# Fitting a minibinder to an Akkermansia LprI-like protein

The surface this binder covers is built from helices, with aromatic and other nonpolar side chains set among charged and polar ones. It belongs to a lysozyme inhibitor LprI-like N-terminal domain-containing protein from Akkermansia.

Target sequence, possibly a single domain of the protein: MKTMPLILLLIFSGNVSKGIPEEQGNRPVADEQGLTVLLKKSSSPNNEQQANRIRVELWFYWEKRLQRVYQRLQQHYALRPELAEPLKISQQAWLTARDTTMHAYGFCLKKGKENKKEDGWFKANMNIMIIEMTETRCRILEELLAIIQSCDL

Starting minibinder, 64 residues: MDELARKFFFYVMMIMMVADDYGEKLDELKKEVENVLKNNDEEEAMKKLKEILEKARDIVEEDN

In silico complex, binder last:
């Protein structure tokens, strides 16, 4: 059994249209264009190795974007530790959840190799999961930043 | 402690997954990971793992 469910590509379907609820004013156009290029590549890979490489590129894209938004939130609260501390706790909890989820998937990959199962499917699902977790966290923090900026006078 | 061990696992897994998909371009980074895992200083080892993943990212982005 090695057929990758087609539905796994649906994890990207909401990442751009999550709603820019306040009519944002200025969306970073370059970030959206880079994402659009990557998503287009991910829909028509030439082979499984290229598909895996594109997924790695997507994860790196979301990881860098998450780092940027977290930095901006930290800078916003730099002089207000009573507001910065809940943010720090939230990020540490998220990193722990990420690490434990990936650890659980590592066990599945190891078990698959011991049983001589096709591990390409497990690798693809692991990559898709880390992309989804990273994108979701990034978009949540971007929404928080947008709200904070809209409320600051 | 538990959290540091899981961070080690995360970085090692991700570096090896990236290197496995990029073949010979990242073979040197696999050796760097193996050397880092022999390090008794956990904080230094974690710093080096982060640096190795950054190198992998740079190589991947330049190849595209």
């Amino acid at each position: 059994m090695k057929t990758m469910p087609l539905i796994l590509l649906l994890i990207f379907s909401g990442n751009v249209s999550k709603g820019i609820p306040e009519e944002q004013g200025n969306r970073p156009v370059a970030d959206e264009q880079g994402l659009t290029v990557l998503l287009k590549k991910s829909s028509s890979p030439n082979n499984e190795q290229q598909a895996n490489r594109i997924r790695v590129e997507l994860w790196f894209y979301w990881e860098k974007r998450l780092q940027r938004v977290y930095q901006r939130l930290q800078q916003h609260y730099a002089l207000r530790p009573e507001l910065a501390e809940p943010l720090k706790i939230s990020q540490q909890a998220w990193l722990t959840a990420r690490d434990t989820t990936m650890h659980a998937y590592g066990f599945c990959l190891k078990k698959g190799k011991e049983n001589k199962k096709e591990d390409g499917w497990f690798k693809a699902n692991m990559n898709i999961m880390i992309i989804e977790m990273t994108e979701t966290r990034c978009r949540i923090l971007e929404e928080l930043l947008a709200i904070i900026q809209s409320c600051d006078l | 402690m538990d959290e540091l061990a899981r961070k080690f696992f995360f970085y090692v897994m991700m570096i090896m997954m990236v290197a496995d998909d990029y073949g010979e371009k990242l073979d040197e980074l696999k050796k760097e990971v193996e050397n880092v895992l022999k390090n008794n200083d956990e904080e230094e080892a974690m710093k080096k793992l982060k640096e190795i993943l950054e190198k992998a990212r740079d190589i991947v982005e330049e190849d595209n």

Nothing here is measured at the bench: every structure and every effect on binding is computed. Each candidate is made from the template, meaning the best design so far, and is compared with it. All changes are to the binder.

## Candidate 1: F10R/V60K/N64Y

How does the F10R/V60K/N64Y candidate bind the target compared with the template?

Prediction: It binds more weakly. Binder Phe10 in helix 1 and Val60 in helix 3 trade nonpolar side chains for positive charges, while the terminal Asn64 becomes aromatic. Neither this candidate nor the starting design can be placed reliably on the target, so contacts cannot explain the loss. The starting design remains the template.

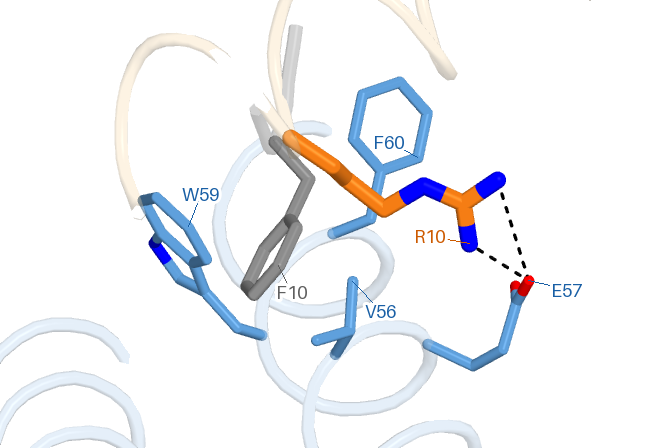
F10R near target Val56, Glu57, Trp59 and Phe60, with the old binder laid onto the new pose, the old side chain gray, the new one orange and target residues blue. Only one of the repeated predictions is pictured each time, with dashes for its possible hydrogen bonds; the description keeps to bonds found in a majority of the models.

## Candidate 2: V18F

Is complex formation favoured or disfavoured by V18F?

Prediction: Disfavoured. Binder Val18, in helix 1, gives way to a much larger nonpolar side chain. The ring may be hard to accommodate, but that is a guess, since the binding geometry is uncertain both before and after. Valine stays.

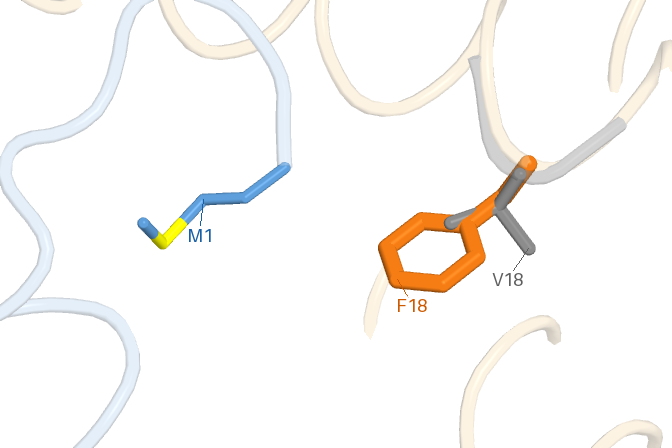
V18F near target Met1, with the old binder laid onto the new pose.

## Candidate 3: F9Q/M17E/D21E

What happens to binding with F9Q/M17E/D21E?

Prediction: It likely goes down. Binder helix 1 loses the nonpolar Phe9 and Met17 to an amide and an acid, and its acidic side chain at position 21 lengthens. Less nonpolar surface to bury could be the cause, though there are no dependable contacts to check this against. None of the changes is kept.

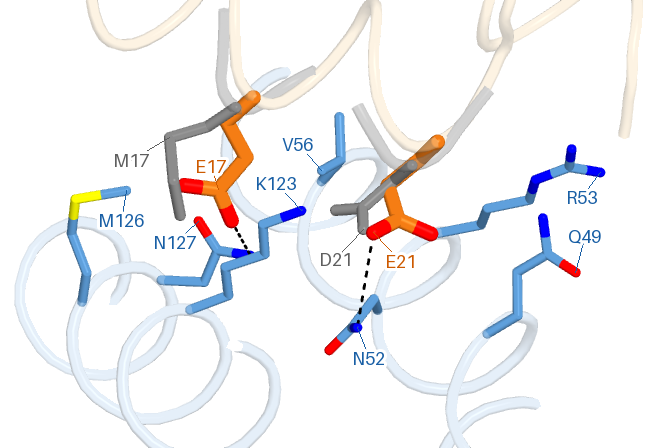
D21E and M17E with target Gln49, Asn52, Arg53, Val56, Lys123, Met126 and Asn127.

## Candidate 4: M17D

Does the M17D candidate bind more tightly or more loosely than the template?

Prediction: More loosely. A short acid replaces the flexible, nonpolar Met17 of binder helix 1, and the binder's placement remains unresolved. This time the acid at position 17 comes alone, which suggests that the position is better served by a side chain that is easy to bury. Methionine is retained.

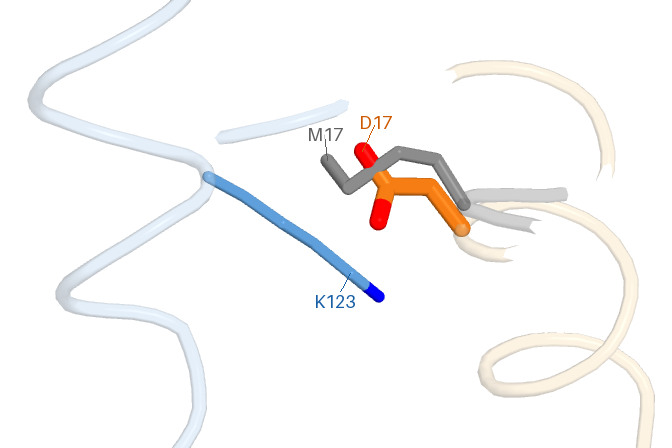
M17D near target Lys123, with the old binder superimposed on the new pose.

## Candidate 5: R6K/K7F/D20S

In which direction, if any, does R6K/K7F/D20S move binding?

Prediction: Downward; binding deteriorates. Along binder helix 1, position 6 keeps its positive charge, position 7 swaps its charge for a ring, and position 20 loses an acid. With no trustworthy pose for either design, the loss cannot be traced to a contact or to any one change. The template stands.

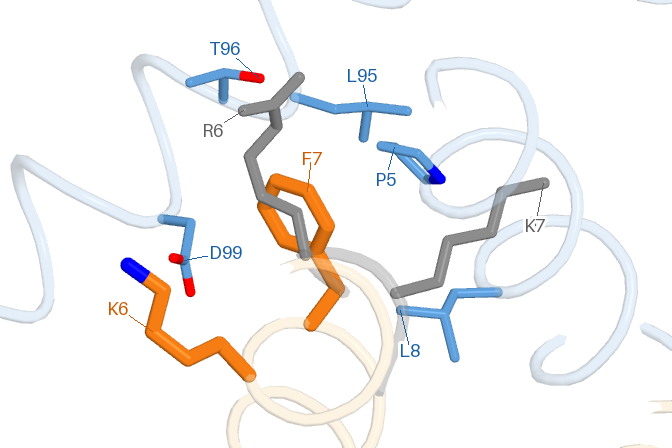
K7F and R6K with target Pro5, Leu8, Leu95, Thr96 and Asp99, the old binder overlaid on the new pose.

## Candidate 6: V60Y

Is binding better after V60Y, or not?

Prediction: No, it is worse. The compact Val60 of binder helix 3 becomes a bulky, hydroxyl-tipped ring. Both candidates with a longer side chain here fare poorly, hinting at limited room, but the modelled complex is too uncertain to show it. The change is dropped.

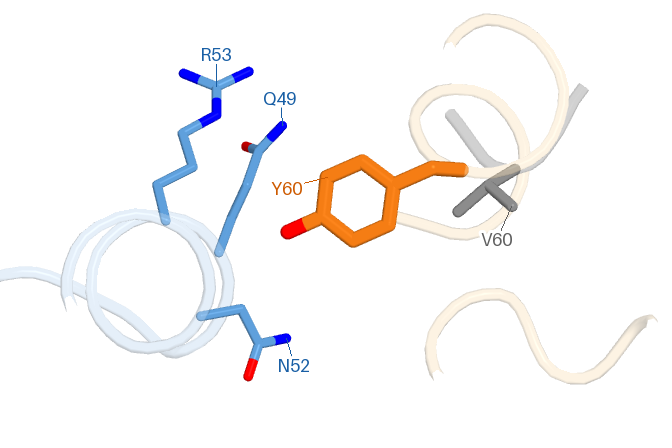
V60Y with target Gln49, Asn52 and Arg53, the old binder laid onto the new pose.

## Candidate 7: D21R

How does the D21R candidate bind compared with the template?

Prediction: It binds more weakly. Binder Asp21, in helix 1, goes from short and negative to long and positive. The binder still has no well-defined place on the target, so no contact accounts for the result. The starting design continues as the template.

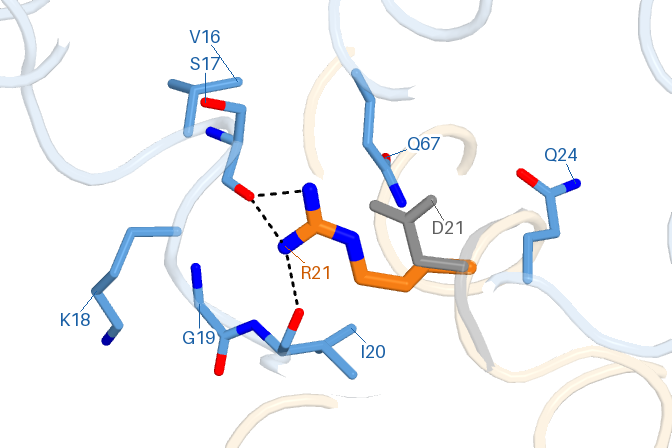
D21R with target Val16 to Ile20, Gln24 and Gln67, the old binder superimposed on the new pose.

## Candidate 8: D21T

Does D21T favour or disfavour complex formation?

Prediction: It strongly favours it. Where the Asp21 design has no reliable pose, this one settles onto the target, with Thr21 of binder helix 1 resting against target Asn52, Arg53 and Val56.

Threonine is small and uncharged, and its methyl group suits a valine or the hydrocarbon stem of an arginine. Removing the negative charge is evidently not enough, since D21R does that too. Given the poorer showing of aspartate, arginine and, in combination, glutamate, a reasonable inference is that this spot suits a compact, neutral side chain. This candidate becomes the template.

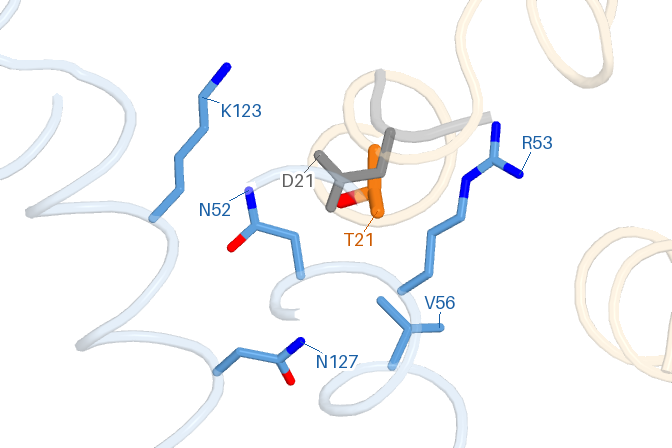
D21T with target Asn52, Arg53, Val56, Lys123 and Asn127.

## Candidate 9: E3S/R57F/N64R

What happens to binding with E3S/R57F/N64R?

Prediction: It likely falls. In helix 1, binder Glu3 grazes target Thr96, whereas Ser3 makes no lasting contact. In helix 3, binder Arg57 lies against target Phe60 and Lys64, while Phe57 meets target Trp59, Phe60 and Glu63. At the chain end, binder Asn64 hydrogen-bonds to target Glu57, and Arg64 finds no steady partner.

The pose also shifts. Binder Val18 leaves target Phe60, and binder Tyr22 loses its hydrogen bond to the backbone of target Arg53. The new aromatic contacts apparently fail to offset these losses, though no single change can be blamed. All three are discarded.

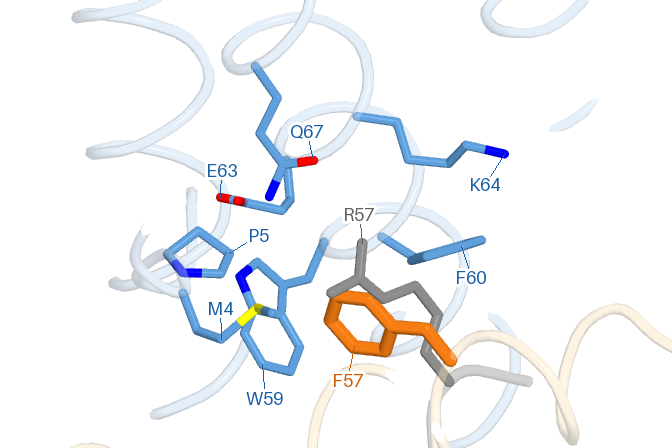
R57F with target Met4, Pro5, Trp59, Phe60, Glu63, Lys64 and Gln67.

## Candidate 10: R6Y

Does the R6Y candidate hold the target more tightly or more loosely than the template?

Prediction: More tightly. Binder Arg6, in helix 1, touches only target Thr100; Tyr6 keeps that contact and reaches target His103. Elsewhere, binder Met1 also meets target His103, while binder Phe9 parts from target Gly106. An uncharged side chain with a broad nonpolar face plausibly covers this patch better than arginine does. R6Y joins D21T in the template.

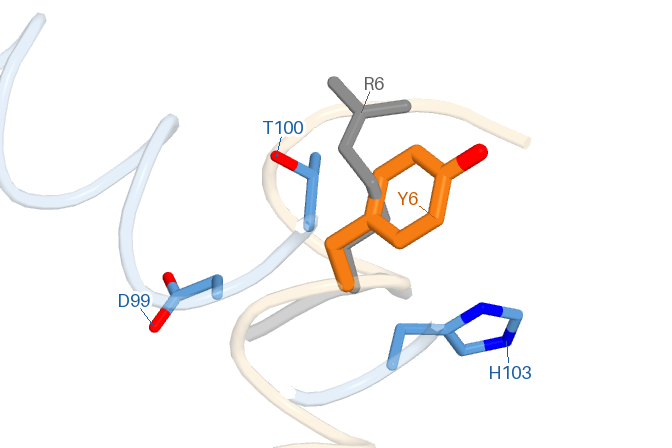
R6Y with target Asp99, Thr100 and His103.

## Candidate 11: Y22F

Which way, if either, does Y22F move binding?

Prediction: Neither way; it stays about the same. Without its hydroxyl, position 22 of binder helix 1 loses the hydrogen bond to the backbone of target Arg53, but the ring still sits against target Arg53 and Val56. Binder Tyr6 gains contact with target Asp99, and binder Phe9 returns to target Gly106. Either the hydrogen bond is worth little, as is common where water competes, or these gains offset it. The template keeps Tyr22.

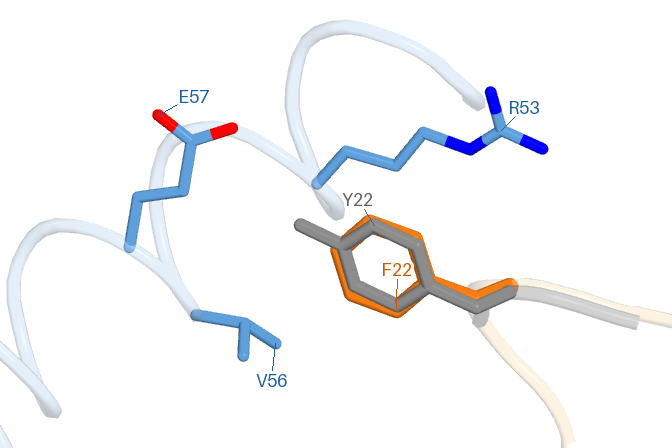
Y22F with target Arg53, Val56 and Glu57.

## Candidate 12: K7H/Y22F/A56M

Is binding better after K7H/Y22F/A56M, or not?

Prediction: Better, yes. In helix 1, binder Lys7 only brushes target Asp99, whereas His7 hydrogen-bonds to it and nestles against target Leu95, Thr96 and Asp99. Binder Phe22 again gives up the backbone hydrogen bond while staying against target Arg53 and Val56. Position 56 in binder helix 3 has no persistent target contact as either alanine or methionine, and binder Met13 loses touch with target Met102.

Histidine offers a flat ring and a hydrogen-bond donor together, making it a tempting explanation, especially as Y22F alone is neutral. However, K7H is not tested on its own, and Met56 could act through the binder's fold. The gain belongs to the set, and all three changes enter the template.

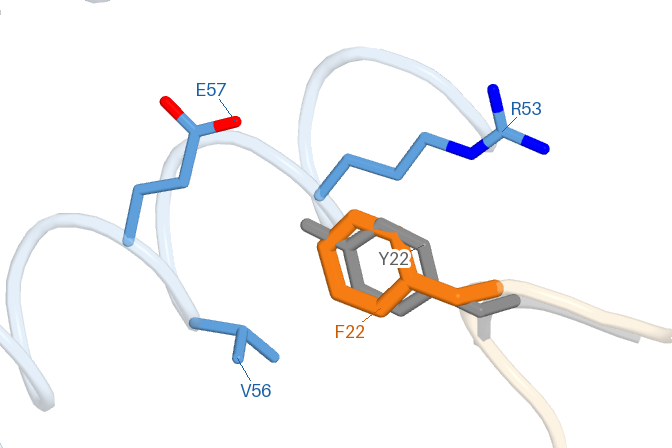
Y22F, one of this candidate's changes, with target Arg53, Val56 and Glu57.

## Candidate 13: F10W

How does the F10W candidate bind compared with the template?

Prediction: It binds far more weakly. Binder Phe10, in helix 1, occupies a pocket formed by target Trp59, Arg98, Asp99, Met102 and Ile130. Trp10 touches the same residues, and binder Val18 even gains contact with target Trp59, so the contacts alone do not explain the drop. The larger double ring may strain a pocket that phenylalanine already fills. Phe10 stays.

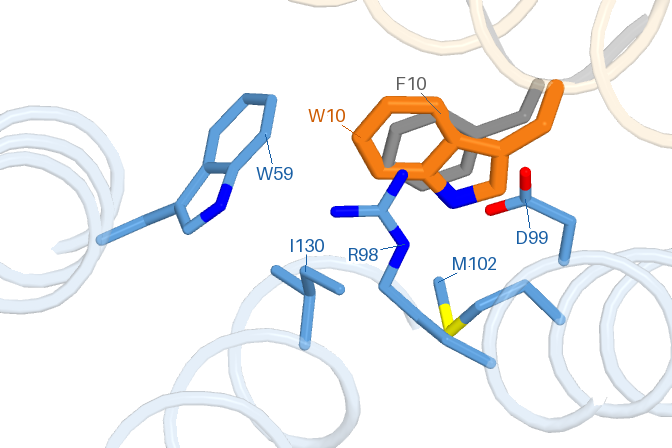
F10W with target Trp59, Arg98, Asp99, Met102 and Ile130.

## Candidate 14: N40D

Is complex formation favoured or disfavoured by N40D?

Prediction: Neither; it is essentially unaffected. Binder position 40 lies in a loop and makes no sustained contact with the target as either the amide or the acid. The added charge is probably too remote to matter. The template is unchanged.

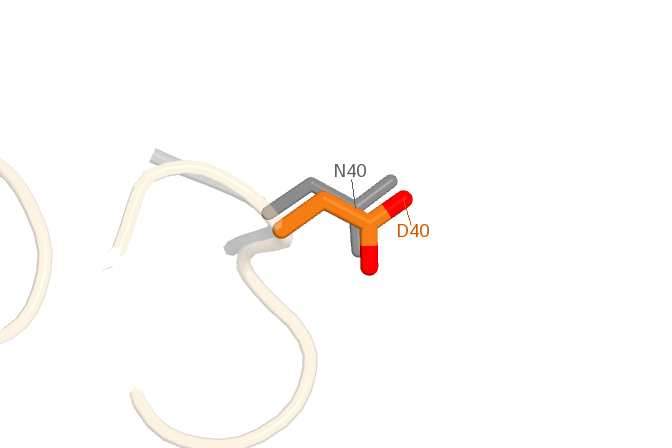
N40D, with no target residue close enough to be drawn.

## Candidate 15: Y6I

What happens to binding with Y6I?

Prediction: It likely stays put. Binder Tyr6, in helix 1, lies against target Thr100 and His103, while Ile6 lies against target Asp99 and Thr100. Neither the ring nor its reach to target His103 therefore seems essential. What tyrosine and isoleucine share, and arginine lacks, is bulk without charge, which may be what counts here. Tyr6 is retained.

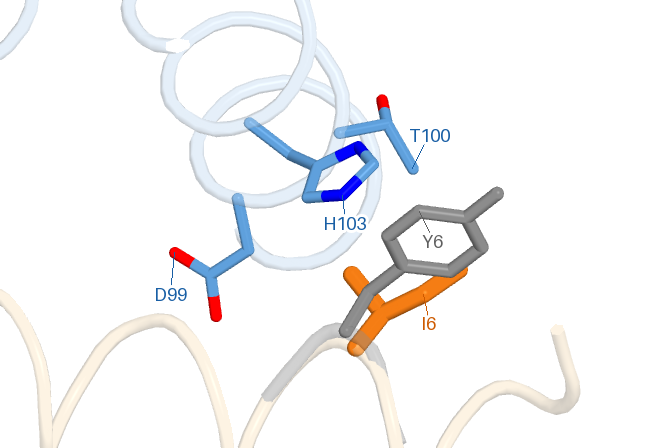
Y6I with target Asp99, Thr100 and His103.

## Candidate 16: F10Y

Does the F10Y candidate bind more tightly or more loosely than the template?

Prediction: More loosely. Tyr10 in binder helix 1 keeps phenylalanine's contacts with target Arg98, Asp99, Met102 and Ile130 but loses target Trp59. The backbone hydrogen bond from binder Thr21 to target Arg53 also disappears, as does the contact between binder Leu53 and target Phe60. A hydroxyl is costly to bury and may nudge the binder out of position. Together with F10W, this suggests a pocket with little room for anything beyond phenylalanine. The change is not kept.

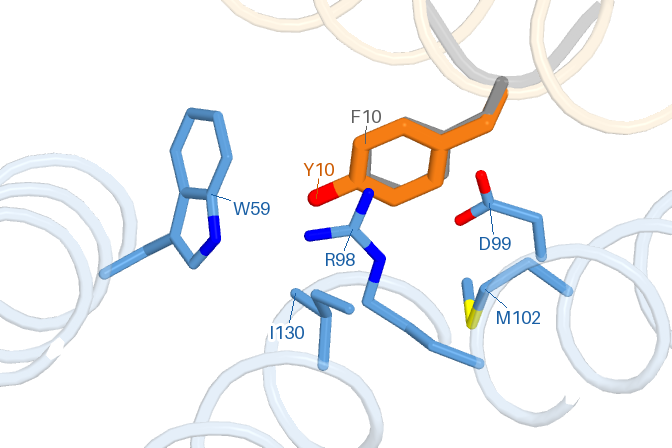
F10Y with target Trp59, Arg98, Asp99, Met102 and Ile130.

## The best design

Candidate 12 is the best overall. It carries R6Y/K7H/D21T/Y22F/A56M, has a confidently modelled interface, and is predicted to bind far better than the starting design.

Final sequence: MDELAYHFFFYVMMIMMVADTFGEKLDELKKEVENVLKNNDEEEAMKKLKEILEKMRDIVEEDN

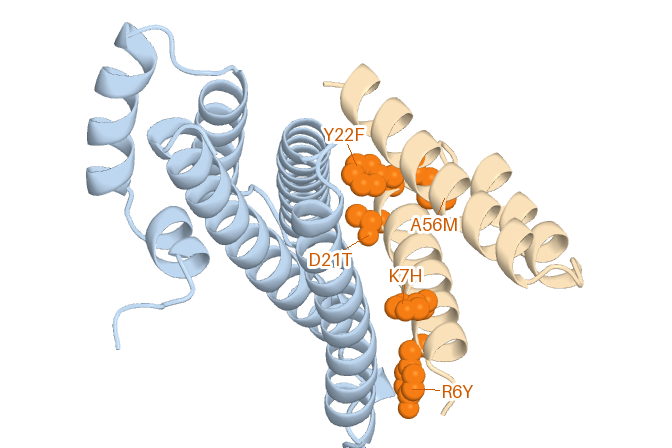
The whole final complex, with the target pale blue, the binder pale orange and the side chains that differ from the start as orange spheres.

## What this target wants from a binder

The predictions favour an interface carried mainly by binder helix 1. The clearest preferences are for phenylalanine at position 10, in the pocket beside target Trp59, and for small, neutral threonine at position 21, against target Asn52 and Arg53. Binder position 6 does about equally well with tyrosine or isoleucine, and position 22 with tyrosine or phenylalanine. Histidine at position 7, hydrogen-bonded to target Asp99, is favoured as part of a combination.

Other modelled contacts are less directly tested. Binder Met13 and Met17 cover target Met126, binder Met14 meets target Trp59, and binder Val18 joins Leu53 and Val60 of helix 3 around target Phe60, all pointing to nonpolar side chains. Salt bridges link binder Asp20 to target Lys123 and binder Glu61 to target Lys64, while binder Glu3, Tyr11 and Arg57 hydrogen-bond to target Thr96, Arg98 and Gln67, respectively.

On the binder, the predictions argue against a larger or hydroxyl-bearing ring at position 10, a charge at 21 and an acid at 17. They also disfavour phenylalanine at 18 and tyrosine at 60, although the evidence for positions 17, 18 and 60 comes from designs whose placement on the target is uncertain.